A tryptophan sits in a helix of the target, with two arginines just before it and a glutamate just after. The target is the antitoxin SocA-like Panacea domain-containing protein from Gammaproteobacteria, and the binder was a 124-residue nanobody.

Target sequence: MFSEEKATHMASYLLIRRGGRMSYMKLLKLLYLAEREALVKWGESMSGDKFVSMPHGPVMSSTYDLIQGGNDIWGRFITSEANYEVSLKGGILEDDLDELSLSETKILDRVFEGFGTMRRWEIVNYTHEHCKEWQDPDGSSFPIKTLDILLAKGVSNDTATALLQQGAEQTQLKLMKQILV

Starting binder: QVQLVESGGGSVQAGGSLRLSCAASGSISSFLALAWFRQAPGKGREGVAVIFRGAYYADAVKGRFTISQDNAKNTLYLQMNSLKPEDTAMYYCAAEKKGGTDPKGDSGGDLDYWGQGTQVTVSS

The predicted pose of the binder on its target:
């Protein structure tokens, strides 16, 4: 299930690391690469978003819509700017991002360390060449299966299937724990 | 290292056309992306069109503007048709080379090279 607040906190974290502002295309690629790592680690994404191939590379589908239209949750943290950029609202600190666990921020840090200084078109080019799950959609969008992401990362089919089932079971157990007193 | 020089700006009545040119001092075919930006008085700089494997356009100009390049002449073009008063702006050519790093803190500055701009004025 997609969590708007989790996605917003992930994006805000990367914006803090970048100095408060970046191209939304670059933000989407950093988030996608971070979700790619989460799938390998836990068998599920951090935000619960769906993934799609777009002409400029893979994106998180619901997060892309938030950047385009916003909502009350996104808008408390992030402002749309001219020139296809987004910025973090003033006064927001890392400690305000309480939807993120230490393990999640470690993934975001690793992705930012590896890719955070690439320019917007350089990171798009990287995803075209290295994210084998991406398929050029000829001007539209095309869904990306999480199994294909794991296979592209070099995980065997049997291991990827088991990992995705484990991730789904962990999510179900987490929801049951939230209901119990 | 690489210089970009815009030309072809000027004044035109609404509904008219202009063709902007951007001459590069080096090989244009080696860039990852080639783009046109614009900035109206009192507003932020905004992207208009970009070539990255294909051509992409801001919603405000789709169907009216065409970006293209001529690698033999090292020139980027913007054909602007059906011009409106809201298209009035300083127009900039910009390019990104492979391997560039992101400039810190500049909202419009993550492309490597920028021209000086050419003014386009559209009267009603």
């Amino acid at each position: 299930m997609f969590s708007e607040e989790k996605a917003t906190h992930m994006a805000s974290y990367l914006l803090i690391r970048r100095g408060g502002r970046m191209s939304y295309m670059k933000l989407l690629k950093l988030l996608y690469l971070a979700e790619r790592e989460a799938l390998v680690k836990w068998g599920e994404s951090m935000s619960g978003d769906k993934f799609v191939s777009m002409p400029h590379g893979p994106v998180m589908s619901s997060t892309y819509d938030l950047i385009q239209g916003g909502n009350d949750i996104w808008g408390r943290f992030i402002t749309s700017e001219a020139n296809y950029e987004v910025s973090l609202k003033g006064g927001i600190l890392e400690d305000d991002l309480d939807e993120l666990s230490l393990s999640e921020t470690k993934i975001l840090d690793r992705v930012f360390e590896g890719f955070g200084t690439m320019r917007r078109w350089e990171i798009v080019n990287y995803t075209h060449e290295h994210c084998k799950e991406w398929q050029d959609p000829d001007g539209s969008s095309f869904p990306i299966k999480t199994l294909d992401i794991l296979l592209a990362k070099g995980v065997s089919n049997d291991t990827a299937t088991a990992l995705l089932q484990q991730g789904a079971e962990q999510t179900q157990l987490k929801l049951m724990k939230q209901i119990l007193v | 290292q690489v210089q970009l020089v815009e030309s072809g700006g000027g004044s035109v009545q609404a509904g008219g056309s202009l063709r902007l040119s951007c001459a590069a001092s080096g090989s244009i075919s080696s860039f990852l992306a080639l783009a046109w930006f614009r900035q109206a008085p009192g507003k932020g700089r905004e992207g208009v069109a970009v070539i990255f494997r294909g051509a992409y356009y801001a919603d405000a100009v789709k169907g009216r503007f065409t970006i293209s390049q001529d690698n033999a002449k090292n020139t980027l073009y913007l054909q602007m048709n059906s011009l409106k008063p809201e298209d009035t702006a300083m127009y900039y050519c910009a390019a990104e080379k492979k391997g560039g790093t992101d400039p810190k803190g500049d909202s419009g500055g993550d492309l490597d090279y920028w021209g000086q701009g050419t003014q386009v004025t559209v009267s009603s």

All structures and outcomes were computed, with each change judged from a predicted interface and never measured. Residues are numbered sequentially along each chain, without an antibody scheme. Every replacement was in the binder, and each variant was compared with the incumbent, the best design up to then.

## Variant 1

V50L and R53A changed CDR2, and L111Y changed CDR3. The starting binder had no reliable placement on the target, so the old residues had no assignable contacts. In this model, the trio appeared to leave the binder worse at binding. It too lacked a placement, leaving the drop unexplained.

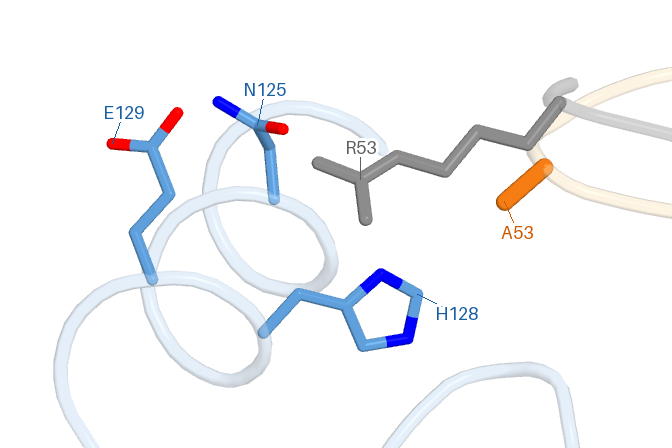
R53A is shown near target Asn125, His128 and Glu129, with the old side chain gray, the new one orange and target residues blue. The close-ups each come from a single predicted structure, whose polar contacts are dashed; only those that persist from model to model count as bonds in the text.

## Variant 2

E96D shortened an acid and K98N removed a positive charge, at CDR3 positions without known partners. The predicted outcome was a loss of binding. No trustworthy complex emerged to show why.

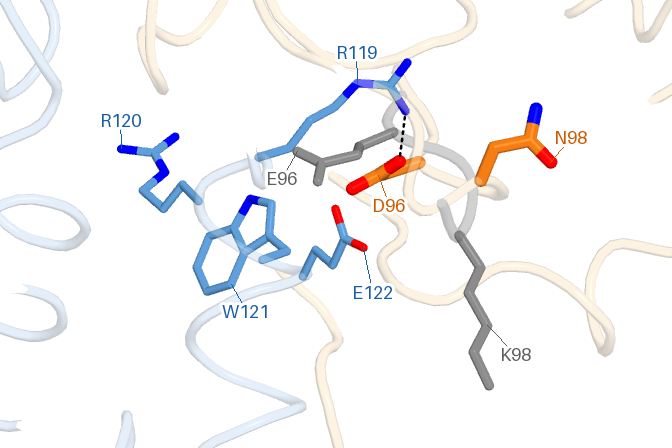
E96D and K98N are shown with target Arg119, Arg120, Trp121 and Glu122.

## Variant 3

F52L and R53K trimmed two CDR2 side chains, while T101Y added a ring to CDR3. This sequence was predicted to bind more loosely. Contacts were undefined before and after, so no single replacement could be blamed.

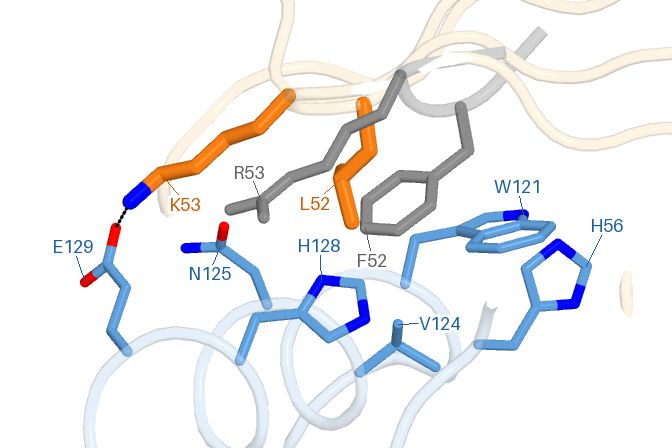
F52L and R53K are shown with target His56, Trp121, Val124, Asn125, His128 and Glu129.

## Variant 4

A33V added bulk in CDR1, and F52A removed a ring from CDR2. The pair appeared to weaken modelled binding, and the binder's position stayed uncertain.

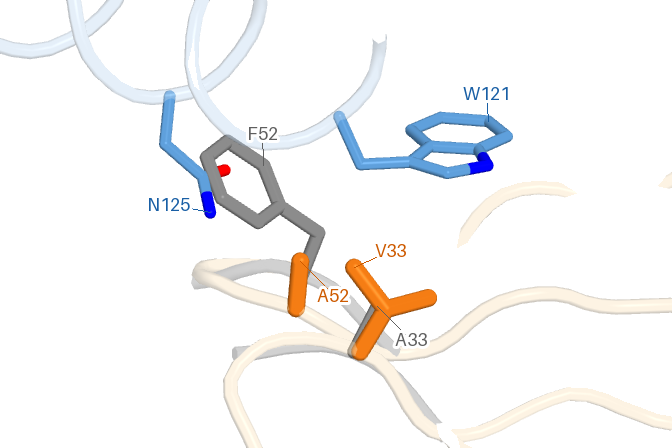
F52A and A33V are shown with target Trp121 and Asn125, the old binder laid onto the new pose.

## Variant 5

In CDR3, G108S gave a glycine a side chain and D112F exchanged an acid for a ring. The computed result was a loss of binding, again without dependable contacts.

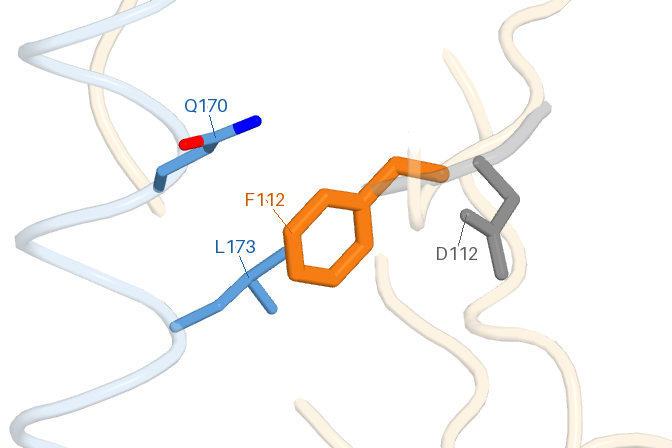
D112F is shown with target Gln170 and Leu173, the old binder laid onto the new pose.

## Variant 6

Y56W enlarged a CDR2 ring, alongside G100Y and L111I in CDR3. The variant was expected to hold the target more loosely. The added aromatic surface brought no settled interface.

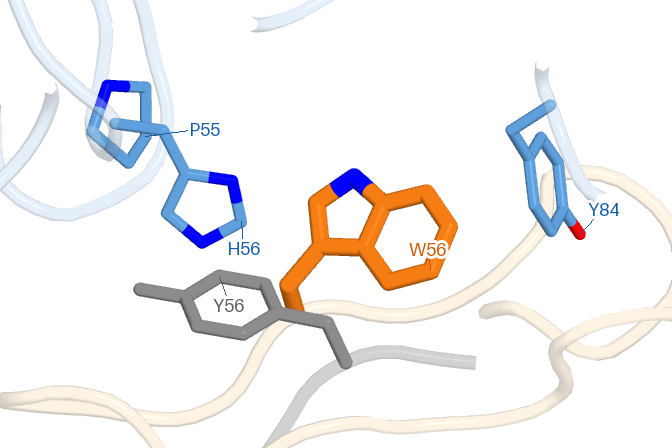
Y56W is shown with target Pro55, His56 and Tyr84.

## Variant 7

V50A and F52W redistributed bulk in CDR2, and D112V removed a CDR3 charge. In the model, these left the binder worse at binding, with its orientation still unresolved.

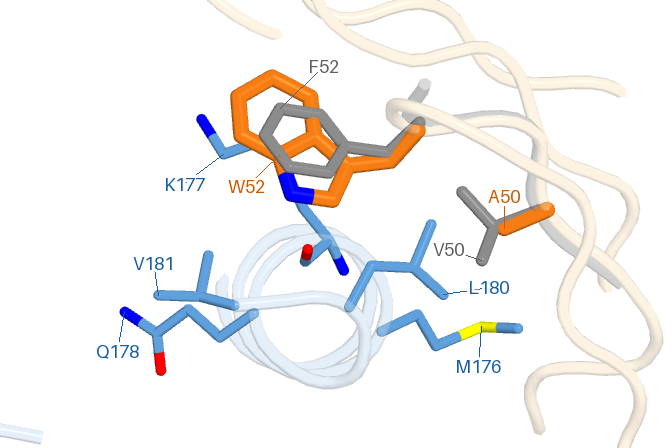
F52W and V50A are shown with target Met176, Lys177, Gln178, Leu180 and Val181, the old binder laid onto the new pose.

## Variant 8

L32F put a ring in CDR1, and G100S put a hydroxyl in CDR3. The outcome was a predicted loss of binding, with no credible structure to explain it.

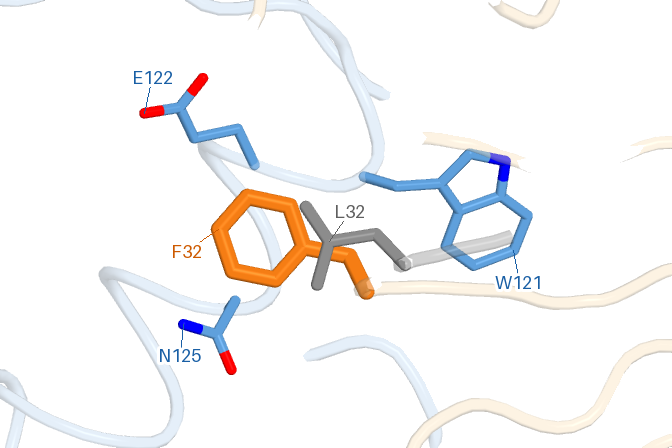
L32F is shown with target Trp121, Glu122 and Asn125.

## Variant 9

R53Q neutralized a CDR2 charge, and G108Y added bulk to CDR3. The sequence bound more loosely in the prediction. Neither it nor the starting binder, still the incumbent, could be reliably placed.

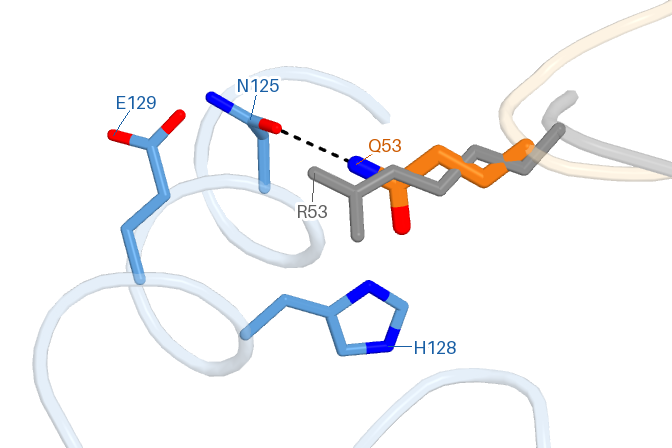
R53Q is shown with target Asn125, His128 and Glu129.

## Variant 10

D102E lengthened an acid and L111S made a hydrophobic position small and polar, at CDR3 sites without established contacts. In this model, the pair appeared to leave the binder far better at binding, and it became the incumbent.

A well-defined complex now appeared. Binder Glu102 formed salt bridges with target Arg18 and Lys26, lay against Arg18 and Arg119, and shared a backbone hydrogen bond with Thr117. Binder Ser111 only grazed target Arg119. An acid plausibly suited this positive patch, but aspartate had offered the same charge, and losing the leucine may have helped CDR3 settle. Neither replacement was tested alone.

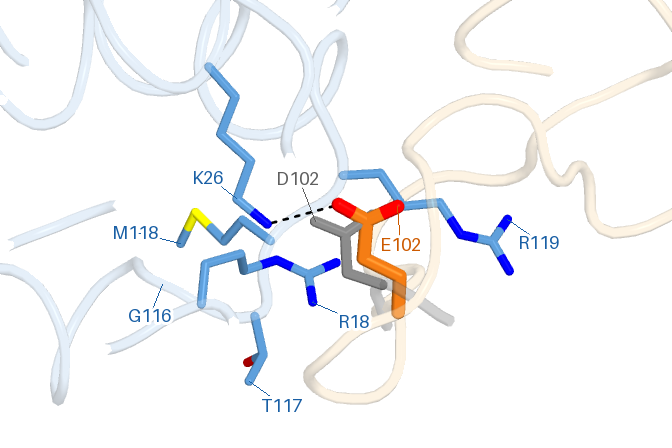
D102E is shown with target Arg18, Lys26, Gly116, Thr117, Met118 and Arg119.

## Variant 11

E96L, T101I and S107A made CDR3 less polar. Binder Glu96 had rested on target Arg119 and Trp121, Thr101 had rested on Thr117, and Ser107 had brushed Glu85. The predicted outcome was a large loss of binding. The defined complex disappeared, perhaps partly because leucine could not complement the arginine's charge.

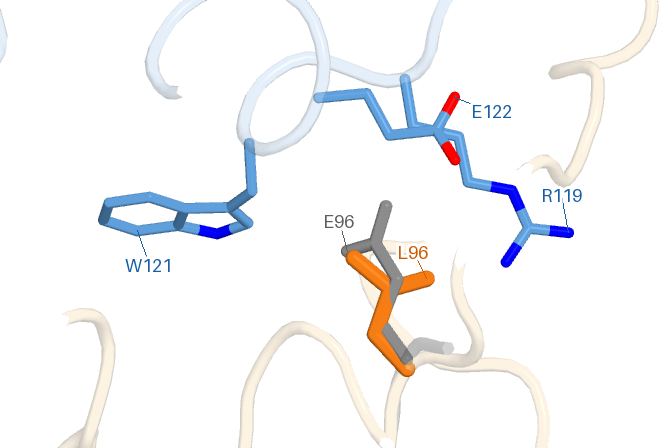
E96L is shown with target Arg119, Trp121 and Glu122.

## Variant 12

G100M, S107G and D112W also altered CDR3. Binder Gly100 had skimmed target Thr117, Met118, Arg119 and Glu122, Ser107 had grazed Glu85, and Asp112 had formed a salt bridge with Arg119. This sequence was predicted to bind far more loosely and had no secure placement. Losing the bridge or crowding the glycine's position could each have contributed.

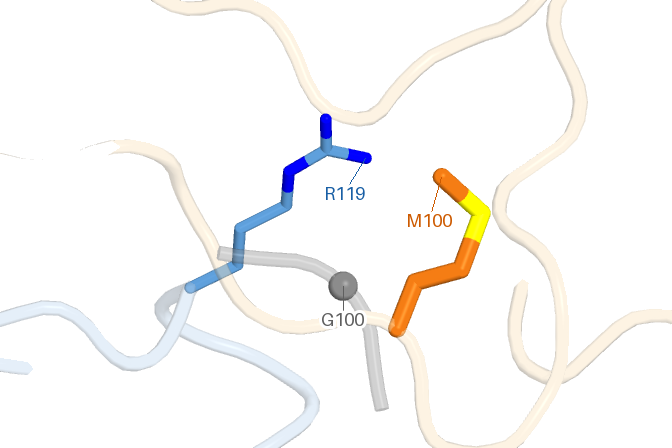
G100M is shown with target Arg119, the variant laid onto the earlier design's pose.

## Variant 13

G99N and G108F replaced two CDR3 glycines. The backbone of binder Gly99 had hydrogen-bonded to target Glu122, while Gly108 had lightly touched Glu85 and Arg120. The pair appeared to leave modelled binding much worse, without a reliable complex. Glycine permits tight turns and close backbone approach, which larger residues may have prevented.

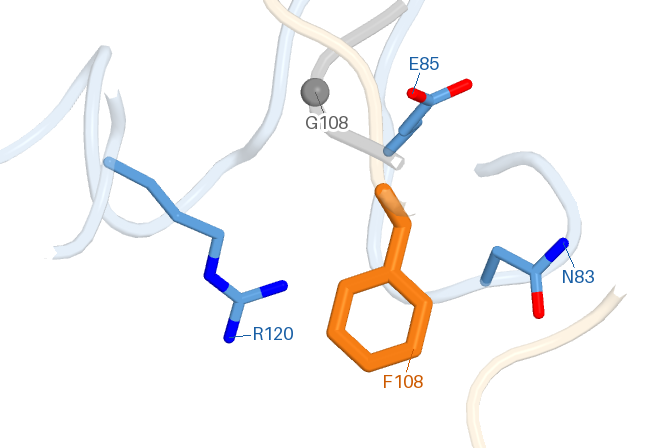
G108F is shown with target Asn83, Glu85 and Arg120.

## Variant 14

K104H and D106G changed the middle of CDR3. Binder Lys104 had brushed target Arg17 and Arg18, and the Asp106 backbone had hydrogen-bonded to Arg18. The computed outcome was a steep loss of binding, and the placement became uncertain. Glycine could still make that backbone bond, so a looser loop or the missing negative charge seemed likelier causes.

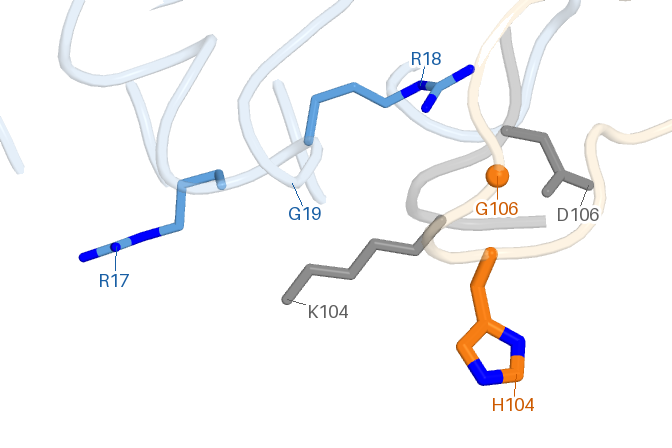
K104H and D106G are shown with target Arg17, Arg18 and Gly19.

## Variant 15

Y56H shrank a CDR2 ring that had lain against target His56. G108Y replaced the CDR3 glycine beside target Glu85 and Arg120. The variant was expected to bind far more loosely, and no dependable contacts remained. Every variant replacing Gly108 had lost ground, suggesting little room there, although each carried another change.

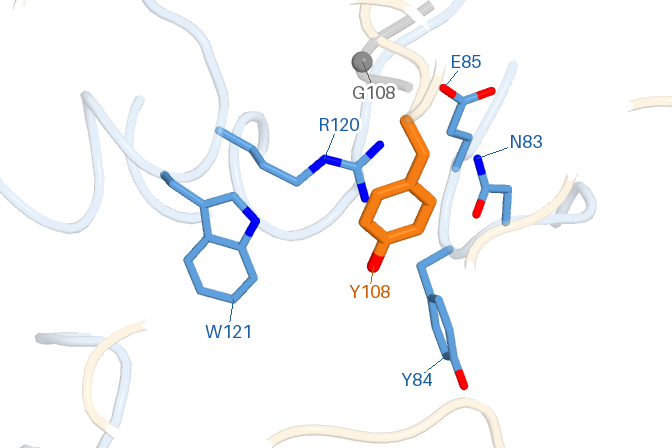
G108Y is shown with target Asn83, Tyr84, Glu85, Arg120 and Trp121, the variant laid onto the earlier design's pose.

## Variant 16

R53K in CDR2 and K98R in CDR3 both preserved positive charge. Binder Arg53 had pressed against and hydrogen-bonded to target His128, and formed a salt bridge with Asp136. Binder Lys98 had grazed target Glu122. In this model, the exchange appeared to improve binding, and both replacements were carried forward.

Lys53 gave up the bridge but hydrogen-bonded to target Asn125 and His128, while Arg98 lightly touched Glu122, Asn125 and Glu129. The pair may have fitted this polar helix face better. R53K had also appeared in the weaker variant 3, so it was no guarantee of improvement.

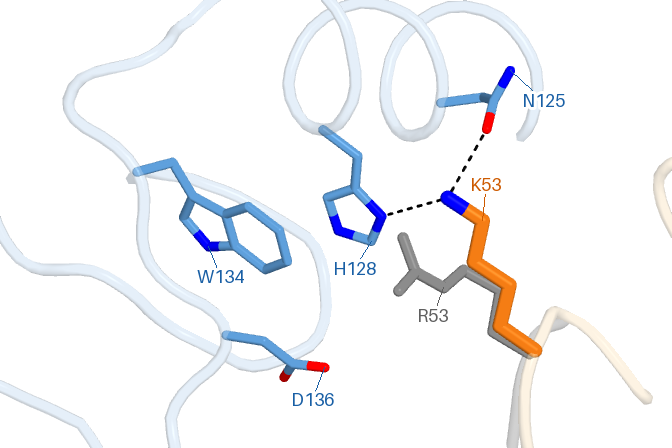
R53K is shown with target Asn125, His128, Trp134 and Asp136.

## Variant 17

L32I changed CDR1, while E102D and P103S changed CDR3. Binder Leu32 had nestled against target Trp121, Glu122 and Asn125. Glu102 had bridged to target Arg18 and Lys26, and the Pro103 backbone had hydrogen-bonded to Arg18. The predicted outcome was a gain in binding, making this the incumbent.

Ile32 still met target Trp121 and Glu122. Asp102 kept both salt bridges and the backbone bond to Thr117, while Ser103 only brushed Arg18 and Thr117. Elsewhere, binder Glu96 gained a salt bridge with target Arg119, Tyr56 reached Pro55, and the Gly47 backbone bonded to Tyr84, though Thr101 lost a backbone bond to Arg119. The gain may have reflected a small resettling of the whole interface. Aspartate's return also suggested that L111S had mattered in variant 10.

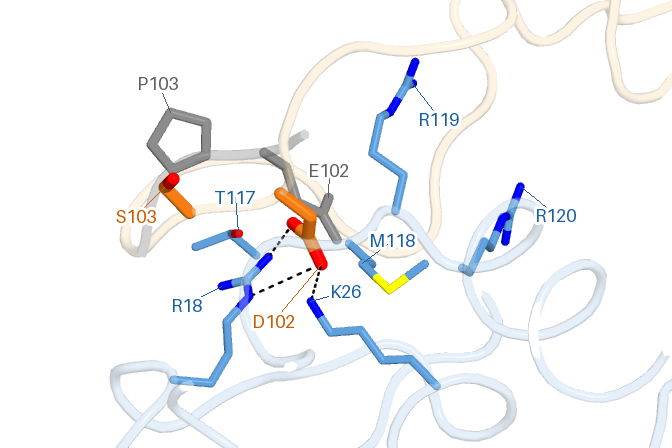
E102D and P103S are shown with target Arg18, Lys26, Thr117, Met118, Arg119 and Arg120.

## Variant 18

I32V shortened the CDR1 side chain lying on target Trp121 and Glu122. S111R replaced a CDR3 serine that had just reached target Arg120. This sequence was predicted to bind far more loosely.

Val32 retained only target Trp121, and Arg111 placed a positive charge near target Arg120. Binder Glu96 no longer rested on target Arg119, and backbone bonds from Lys97 to Arg119 and Gly109 to Arg120 were lost. Repulsion may have displaced CDR3, though reduced packing by valine could also have contributed.

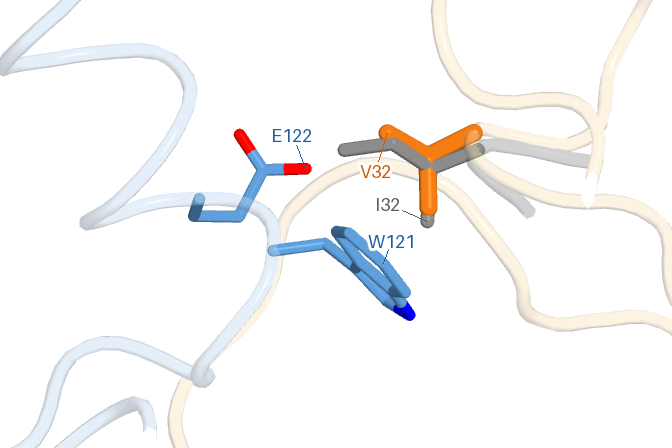
I32V is shown with target Trp121 and Glu122.

## What the target wants

Variant 17 was the best design, with a confidently modelled interface and far better predicted binding than the start. It carried L32I, R53K, K98R, P103S and L111S.

Final binder: QVQLVESGGGSVQAGGSLRLSCAASGSISSFIALAWFRQAPGKGREGVAVIFKGAYYADAVKGRFTISQDNAKNTLYLQMNSLKPEDTAMYYCAAEKRGGTDSKGDSGGDSDYWGQGTQVTVSS

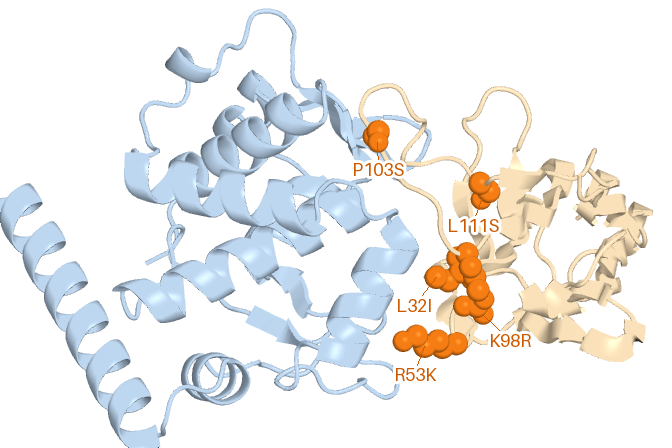
The final complex is shown with the target pale blue, the binder pale orange and side chains differing from the start as orange spheres.

The predictions favored a hydrophobic cradle for target Trp121, built from binder Ile32, Ala33, Val50 and Phe52. Nearby, binder Lys53 supplied hydrogen bonds to target Asn125 and His128. Aromatic rings covered other surfaces, with binder Tyr56 on target Pro55 and His56, and framework Phe37 on target Tyr84.

The target's basic residues favored acids in CDR3: Glu96 for Arg119 and Arg120, Asp112 for Arg119, and aspartate or glutamate at 102 for Arg18 and Lys26. Binder glycines 99, 108 and 109 brought the backbone close enough to hydrogen-bond with the target, as did Lys97 and Asp106, and position 111 fared best as a small, polar serine.

Although the replacements were always tested in groups, the predictions argued against removing CDR3's acids, filling its glycine positions with bulky side chains, or putting a large hydrophobic or positive residue at 111, beside the target's arginines.